Client: The site on this Mailhella phage tail assembly protein mixes greasy helical side chains with charged ones and adjoining loops. How does an 89-residue minibinder cover the grease while satisfying the polar groups?

Target: MKENITLKYPLNLADGKLSNIFIRRPDLGDLLDCPVKDASDIKGEAVLLARLCGMNMEDFRKLDLEDYLQVQKSYLRFRIGNDVEEGSDASVRDSVPAHGMGA

Starting binder: MLDFEEFLAEVRERFGSPEEFARQEPEALEAFMEELGAEAESDDEIIDIYLRLKHIIRLFAPEMSSEKDREFHNYLRRGYEAAIRRLRQ

Co-folded model of the target and the binder:
Amino acid sequence: MKENITLKYPLNLADGKLSNIFIRRPDLGDLLDCPVKDASDIKGEAVLLARLCGMNMEDFRKLDLEDYLQVQKSYLRFRIGNDVEEGSDASVRDSVPAHGMGA
Amino acid sequence: MLDFEEFLAEVRERFGSPEEFARQEPEALEAFMEELGAEAESDDEIIDIYLRLKHIIRLFAPEMSSEKDREFHNYLRRGYEAAIRRLRQ
């Protein structure tokens, strides 16, 4: 199941009013297909998040920043679980693969 | 959590104007993130603090070089990760 985000500022799209978006958990393919270079890669983050929300960038870029913040928050919650699991591989050089965590 | 305007005021009290912020060492922002995260009681609170500070870097971006902007983002992320690890211990 996906997480629902009720938009504070609904979008008026060609197909009608969008009041809710649904974001899914990322899988490995999402991260490989939509790489985020590091924490400063805001465009890469937006591309990834739009894909997780099932939205094209023309519509996704219209989100109010407050609503975009909620998308980022959901994504980070999804990633924390993965980060804990990854911790069992303790010989990693560092705590920073910049994958999506830069969001 | 704090209203964003109150949060922004706290950041300005700690770091000064946008120009003064742009001259800070990125380690100072990392430390501030850890400081705020140490008071948090949940992952959600730490995430909220992180995203607000990230937005503040964006607001102040016109006063800094691309490289400084990138450094602030990356060091803030380090502070975020440290805060999450600390909470989960």
């Amino acid at each position: 199941m996906k997480e629902n985000i009720t938009l504070k500022y609904p979008l008026n799209l060609a197909d009608g009013k969008l009041s809710n978006i649904f974001i899914r958990r990322p899988d490995l393919g999402d991260l490989l297909d939509c790489p985020v270079k590091d924490a400063s890669d805001i465009k890469g983050e937006a591309v990834l998040l739009a894909r997780l929300c099932g939205m094209n960038m023309e519509d996704f870029r219209k989100l109010d920043l407050e609503d975009y913040l909620q998308v980022q928050k959901s994504y980070l919650r999804f990633r924390i679980g993965n980060d804990v699991e990854e911790g069992s591989d303790a010989s990693v050089r560092d705590s920073v693969p910049a994958h999506g965590m830069g969001a | 959590m704090l209203d964003f305007e109150e949060f922004l005021a706290e950041v300005r009290e700690r770091f000064g104007s946008p120009e003064e912020f742009a001259r800070q060492e990125p380690e100072a922002l990392e430390a501030f993130m850890e400081e705020l995260g140490a008071e948090a009681e949940s992952d959600d609170e730490i995430i909220d603090i992180y995203l607000r500070l990230k937005h503040i870097i964006r607001l102040f971006a016109p006063e800094m070089s691309s490289e400084k902007d990138r450094e602030f983002h990356n060091y803030l992320r380090r502070g975020y990760e440290a805060a999450i690890r600390r909470l989960r211990q």

Consultant: It begins with its fourth helix along the target's Leu69, Leu76 and Ile80, and its fifth reaching the loop from Asp38 to Ser40. Every structure and binding effect here comes from computation, not experiment. Each trial modifies the best design so far, the reference.

Client: Binder Arg52 has no steady contact, while Asn74 meets target Asp38 and hydrogen-bonds to Ala39's backbone. Would R52Y + N74Y hurt binding?

Consultant: No, it's predicted to help, and this becomes the reference. The binder shifts, with Tyr52 grazing target Leu69 and Tyr74 resting on Pro97. Added nonpolar contact may contribute, but neither swap is isolated.

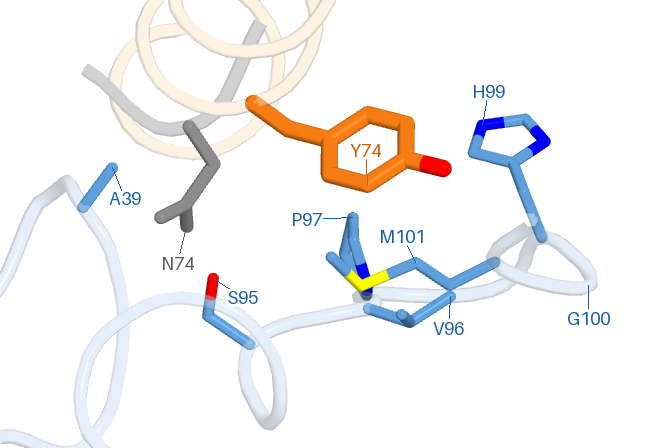
N74Y near target Ala39 and Pro97, with the old side chain gray, the new orange and target residues blue. Only one of the repeated predictions is pictured each time, with dashes for its possible hydrogen bonds; a bond that most other predictions lack is treated as absent in the text.

Client: Binder Tyr50 touches target Leu76, and Leu51 touches Gln72, Lys73 and Leu76. After Y50F + L51Q, how well does it bind?

Consultant: Far less well, by prediction, with no reliable placement. Losing a hydroxyl could matter, as could putting a polar amide against greasy surface.

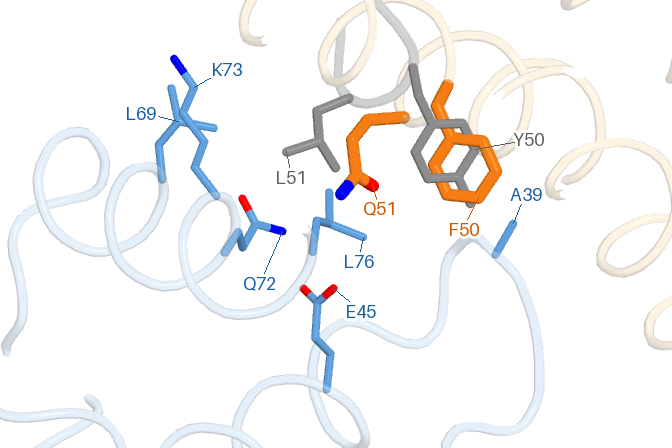
Y50F + L51Q near target Gln72, Lys73 and Leu76.

Client: Binder Ile47 nestles among target Lys73, Leu76, Arg77 and Ile80. The binder's own Arg77 pairs with target Asp83. Any benefit from I47V + R77V?

Consultant: None. It's a large predicted liability, leaving the pose uncertain. Both side chains shrink and a charge disappears, so the cause is ambiguous.

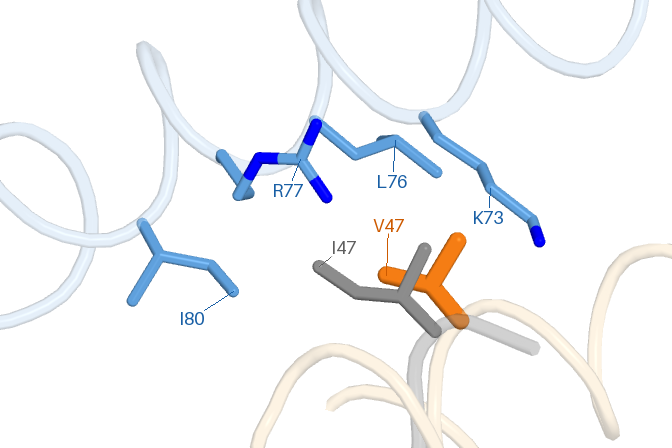
I47V, overlaid on the reference pose, near target Leu76 and Ile80.

Client: Binder Asp69 only brushes target Ser40. With Ile47 changed too, should I47L + D69Q keep, gain or lose binding?

Consultant: It's expected to lose heavily, with no dependable pose. Leucine matches isoleucine's size but branches differently, so shape may matter among those four target residues.

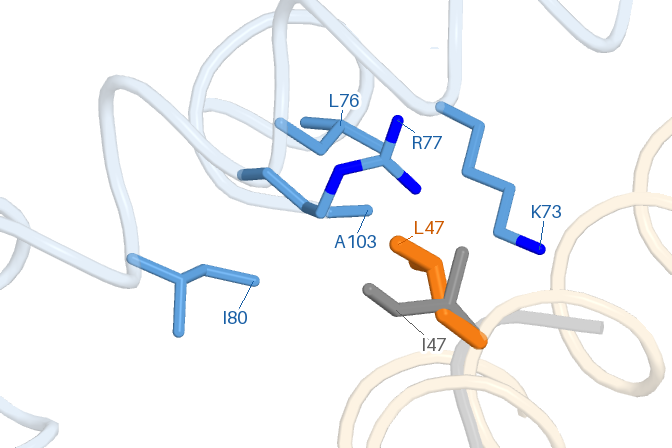
I47L near target Lys73, Leu76, Arg77 and Ile80.

Client: Binder Arg58 lies against target Ile42, and Arg77 still pairs with target Asp83. Would R58Y + R77F hurt?

Consultant: Yes, it's predicted to hurt badly, and no convincing complex emerges. Two flexible cations become bulky rings, and either could be responsible.

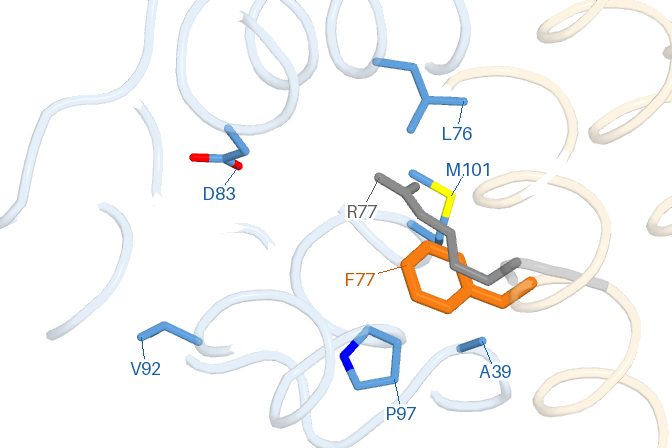
R77F near target Ala39, Asp83 and Met101.

Client: Binder His73 sits on target Ala39 and Ser40, and Ile47 retains its four neighbors. How does I47W + H73V bind?

Consultant: Much more weakly in the model, without a trustworthy pose. Tryptophan may crowd isoleucine's spot, though the valine could also contribute.

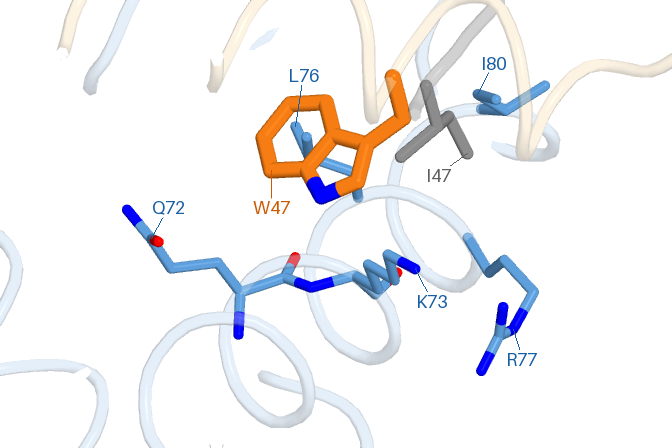
I47W, overlaid on the reference pose, near target Lys73, Leu76 and Ile80.

Client: Binder Asp69 skims target Ser40, and Tyr74 rests on Pro97. Any benefit from D69N + Y74N?

Consultant: Yes, a predicted benefit, making this the reference. The pose moves, and the restored Asn74 hydrogen-bonds to target Asp38 and Ala39's backbone. Asn69 has no steady contact. An amide suits that polar loop, and removing a negative charge near Asp38 might also help.

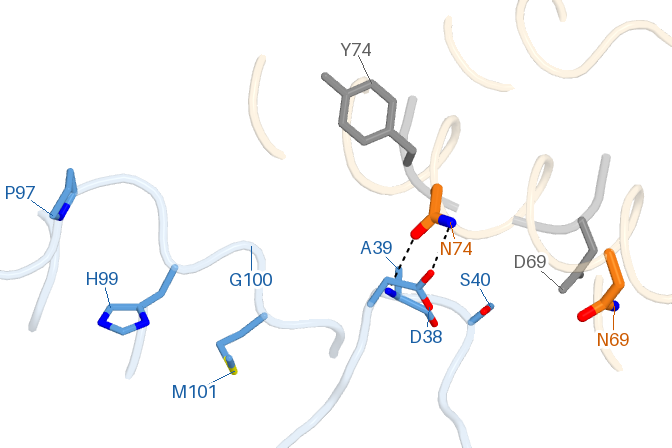
D69N + Y74N near target Asp38, Ala39 and Ser40.

Client: Binder Asp43 and Ile47 both touch target Ile80. Should D43E + I47V keep, gain or lose binding?

Consultant: A severe loss is expected, with the placement unresolved. Valine fares poorly with a second partner, hinting that its missing carbon matters.

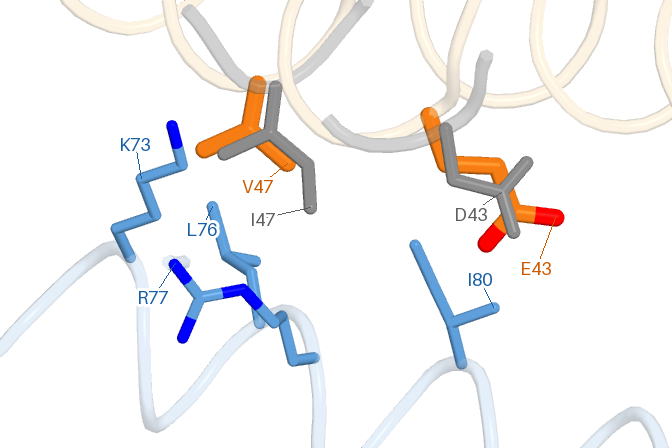
D43E + I47V, overlaid on the reference pose, near target Arg77 and Ile80.

Client: Binder Phe7 has no lasting contact. Arg77 now touches target Ala39 and hydrogen-bonds to Met101's backbone. Would F7I + R77Y hurt?

Consultant: No real effect is predicted, so the reference stays. Ile7 makes no contact either, while Tyr77 lies against target Ala39, Gly100 and Met101. Ring packing may offset the lost bond.

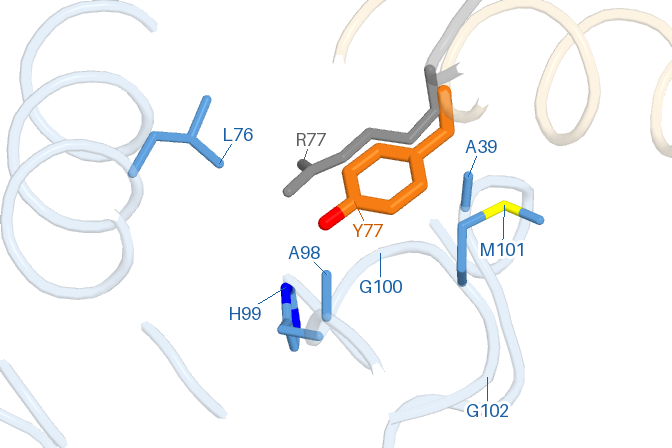
R77Y near target Ala39, Gly100 and Met101.

Client: Binder His55 touches target Leu65. Replacing it alongside Arg77, how well does H55Q + R77Y bind?

Consultant: About as well as the reference, by prediction. Gln55 grazes target Leu69, and Tyr77 repeats its packing, adding a hydrogen bond to Gly100's backbone. His55 seems replaceable.

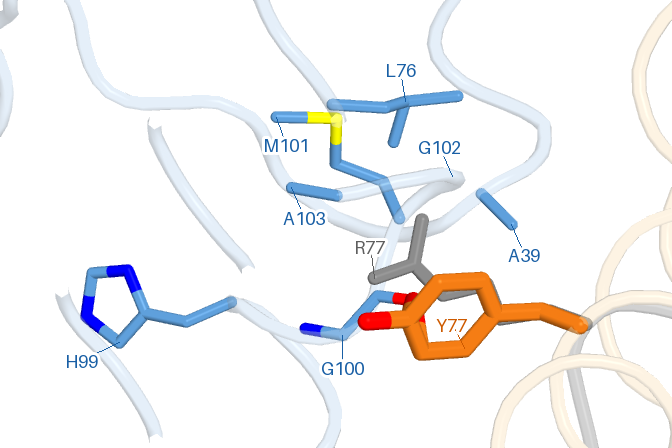
R77Y near target Ala39, Gly100 and Met101.

Client: Binder Ala28, on the third helix, has no regular target partner. Any benefit from A28D + R77Y?

Consultant: None. It's a predicted liability, though a moderate one. Asp28 finds no partner, and Tyr77 keeps only target Ala39. Since Tyr77 is tolerated elsewhere, I suspect the aspartate, but its contacts don't explain why.

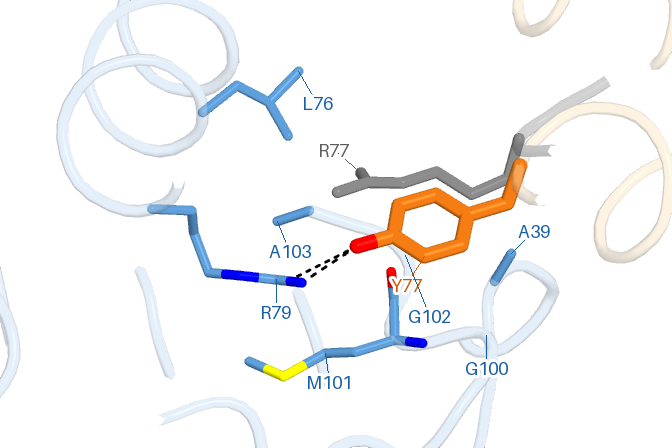
R77Y near target Ala39 and Met101.

Client: Binder Tyr50 touches target Leu76 and Ala103, hydrogen-bonding to the latter's backbone. Leu51 spans Leu69, Gln72, Lys73 and Leu76. Should Y50N + L51F keep, gain or lose binding?

Consultant: It's expected to lose a great deal, with no credible pose. Asparagine may lack tyrosine's reach, and phenylalanine may overfill leucine's space.

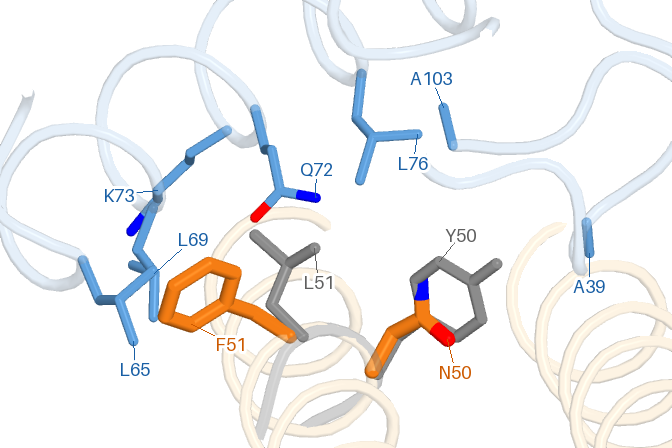
Y50N + L51F, overlaid on the reference pose, near target Leu69, Leu76 and Ala103.

Client: Binder Tyr52 rests on target Leu69, and Ile47 holds its usual spot by Leu76. Would I47L + Y52F hurt?

Consultant: Yes, the predicted damage is large and the pose doubtful. Position 52 loses only a hydroxyl, so the recurring Leu47 is the stronger suspect.

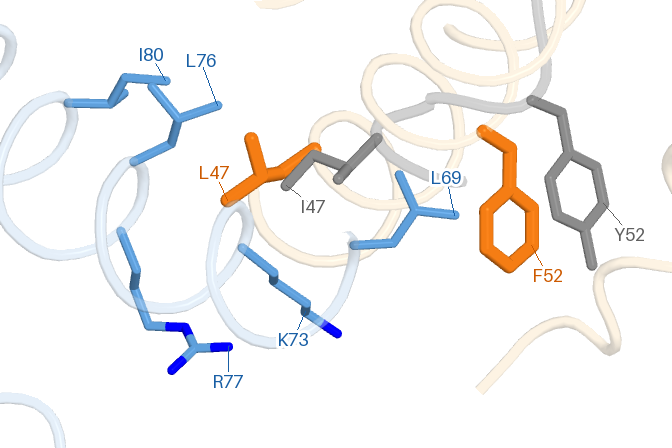
I47L + Y52F near target Leu69, Leu76 and Ile80.

Client: Binder Lys54 hydrogen-bonds to target Ala39's backbone and touches Ala103. Tyr80 just reaches target Leu76 and Ile80. How does K54H + Y80T bind?

Consultant: Far worse in the model, with no settled position. Histidine may be too short for that backbone bond, or losing Tyr80's ring may loosen the binder's own packing.

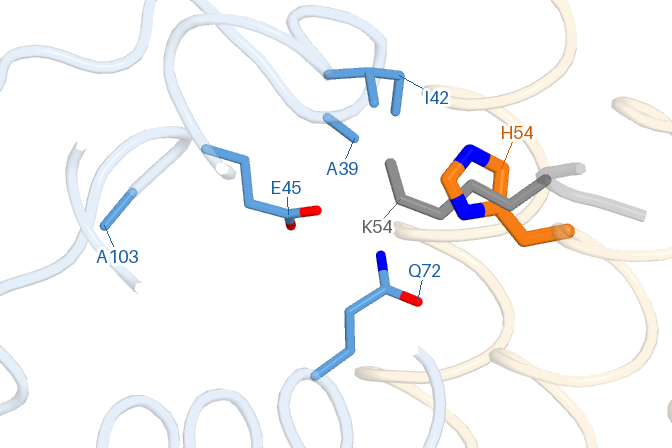
K54H near target Ala39, Glu45 and Ala103.

Client: Binder Leu51 covers its patch from target Leu69 to Leu76, and Arg77 meets Ala39 and Met101. Any benefit from L51S + R77F?

Consultant: None. It's a major predicted liability. Ser51 retains only target Lys73, and Phe77 only Ala39. New contacts elsewhere, including a salt bridge from binder Arg58 to target Glu45, don't compensate. Since tyrosine is tolerated at 77, uncovering the target's leucines seems the likelier cause.

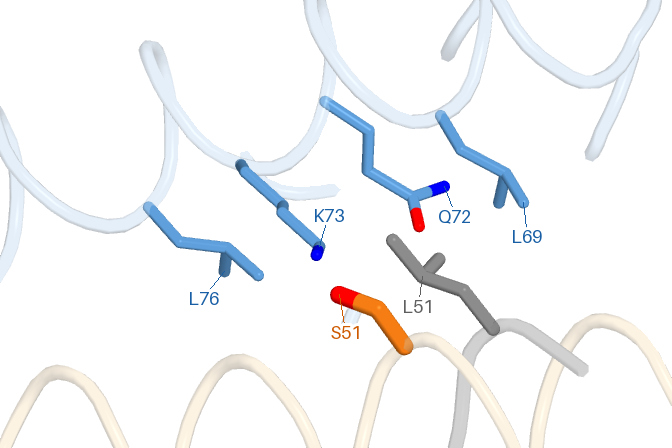
L51S near target Leu69, Gln72, Lys73 and Leu76.

Client: Binder Arg58 lightly touches target Ile42, Leu65 and Tyr68, while His73 sits on Ala39 and Ser40. Should R58F + H73V keep, gain or lose binding?

Consultant: It's expected to lose substantially. Phe58 meets target Ile42 and Val73 keeps histidine's partners, but binder Asn74 loses its bond to Ala39, and Arg88 leaves target Val84. Those indirect losses may outweigh a new salt bridge from binder Lys54 to target Glu45.

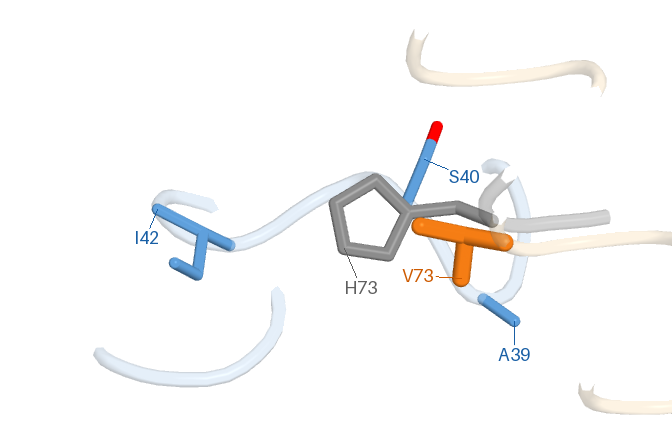
H73V near target Ala39, Ser40 and Ile42.

Client: Binder Tyr52 leans on target Leu69, and Arg77 bonds to Met101's backbone. Would Y52L + R77Y hurt?

Consultant: No, little change is predicted, and the reference stands. The binder shifts, Leu52 has no steady contact, and Tyr77 touches only target Ala39. Neither lost contact appears essential.

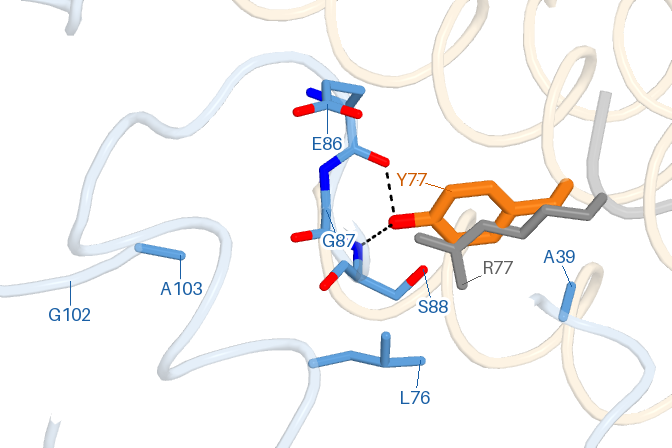
R77Y near target Ala39 and Leu76.

Client: Which design comes out best?

Consultant: The one carrying R52Y + D69N, with Asn74 restored. It's predicted to bind far better than the start, with a confidently modelled interface.

Final binder: MLDFEEFLAEVRERFGSPEEFARQEPEALEAFMEELGAEAESDDEIIDIYLYLKHIIRLFAPEMSSEKNREFHNYLRRGYEAAIRRLRQ

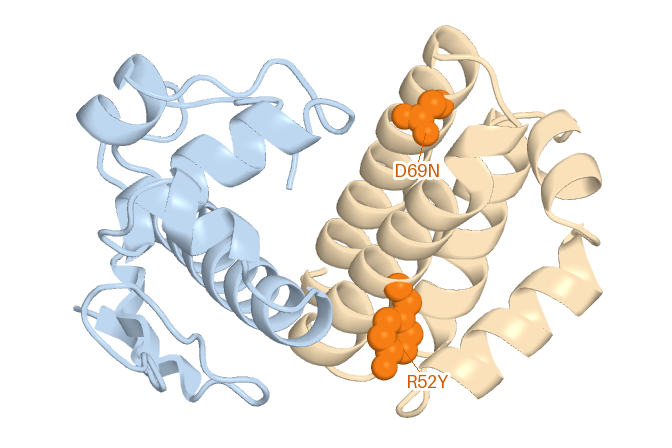
The final complex, with the target pale blue, the binder pale orange and side chains differing from the start as orange spheres.

Client: What does this target want from a binder?

Consultant: The predictions favor closely fitted aliphatic side chains on its helical patch: binder Ile47 and Leu51 over target Leu76 and its neighbors, with Tyr50 alongside. Binder Asp44 and Asp48 suit the bordering positive charges of target Arg77 and Lys73, while Ile84 and Arg88 cover target Ile80.

At the target's Asp38 loop, they favor hydrogen-bond donors, binder Lys54 and Asn74, with His73 beside them and neutral Asn69 nearby. Binder positions 52, 55 and 77 look more forgiving, accepting leucine, glutamine and tyrosine respectively.

They disfavor resizing or reshaping binder Ile47, polar or bulky replacements for Leu51, rings at 58, valine at 73 and probably aspartate at 28. Because swaps come in pairs, each individual preference remains an inference.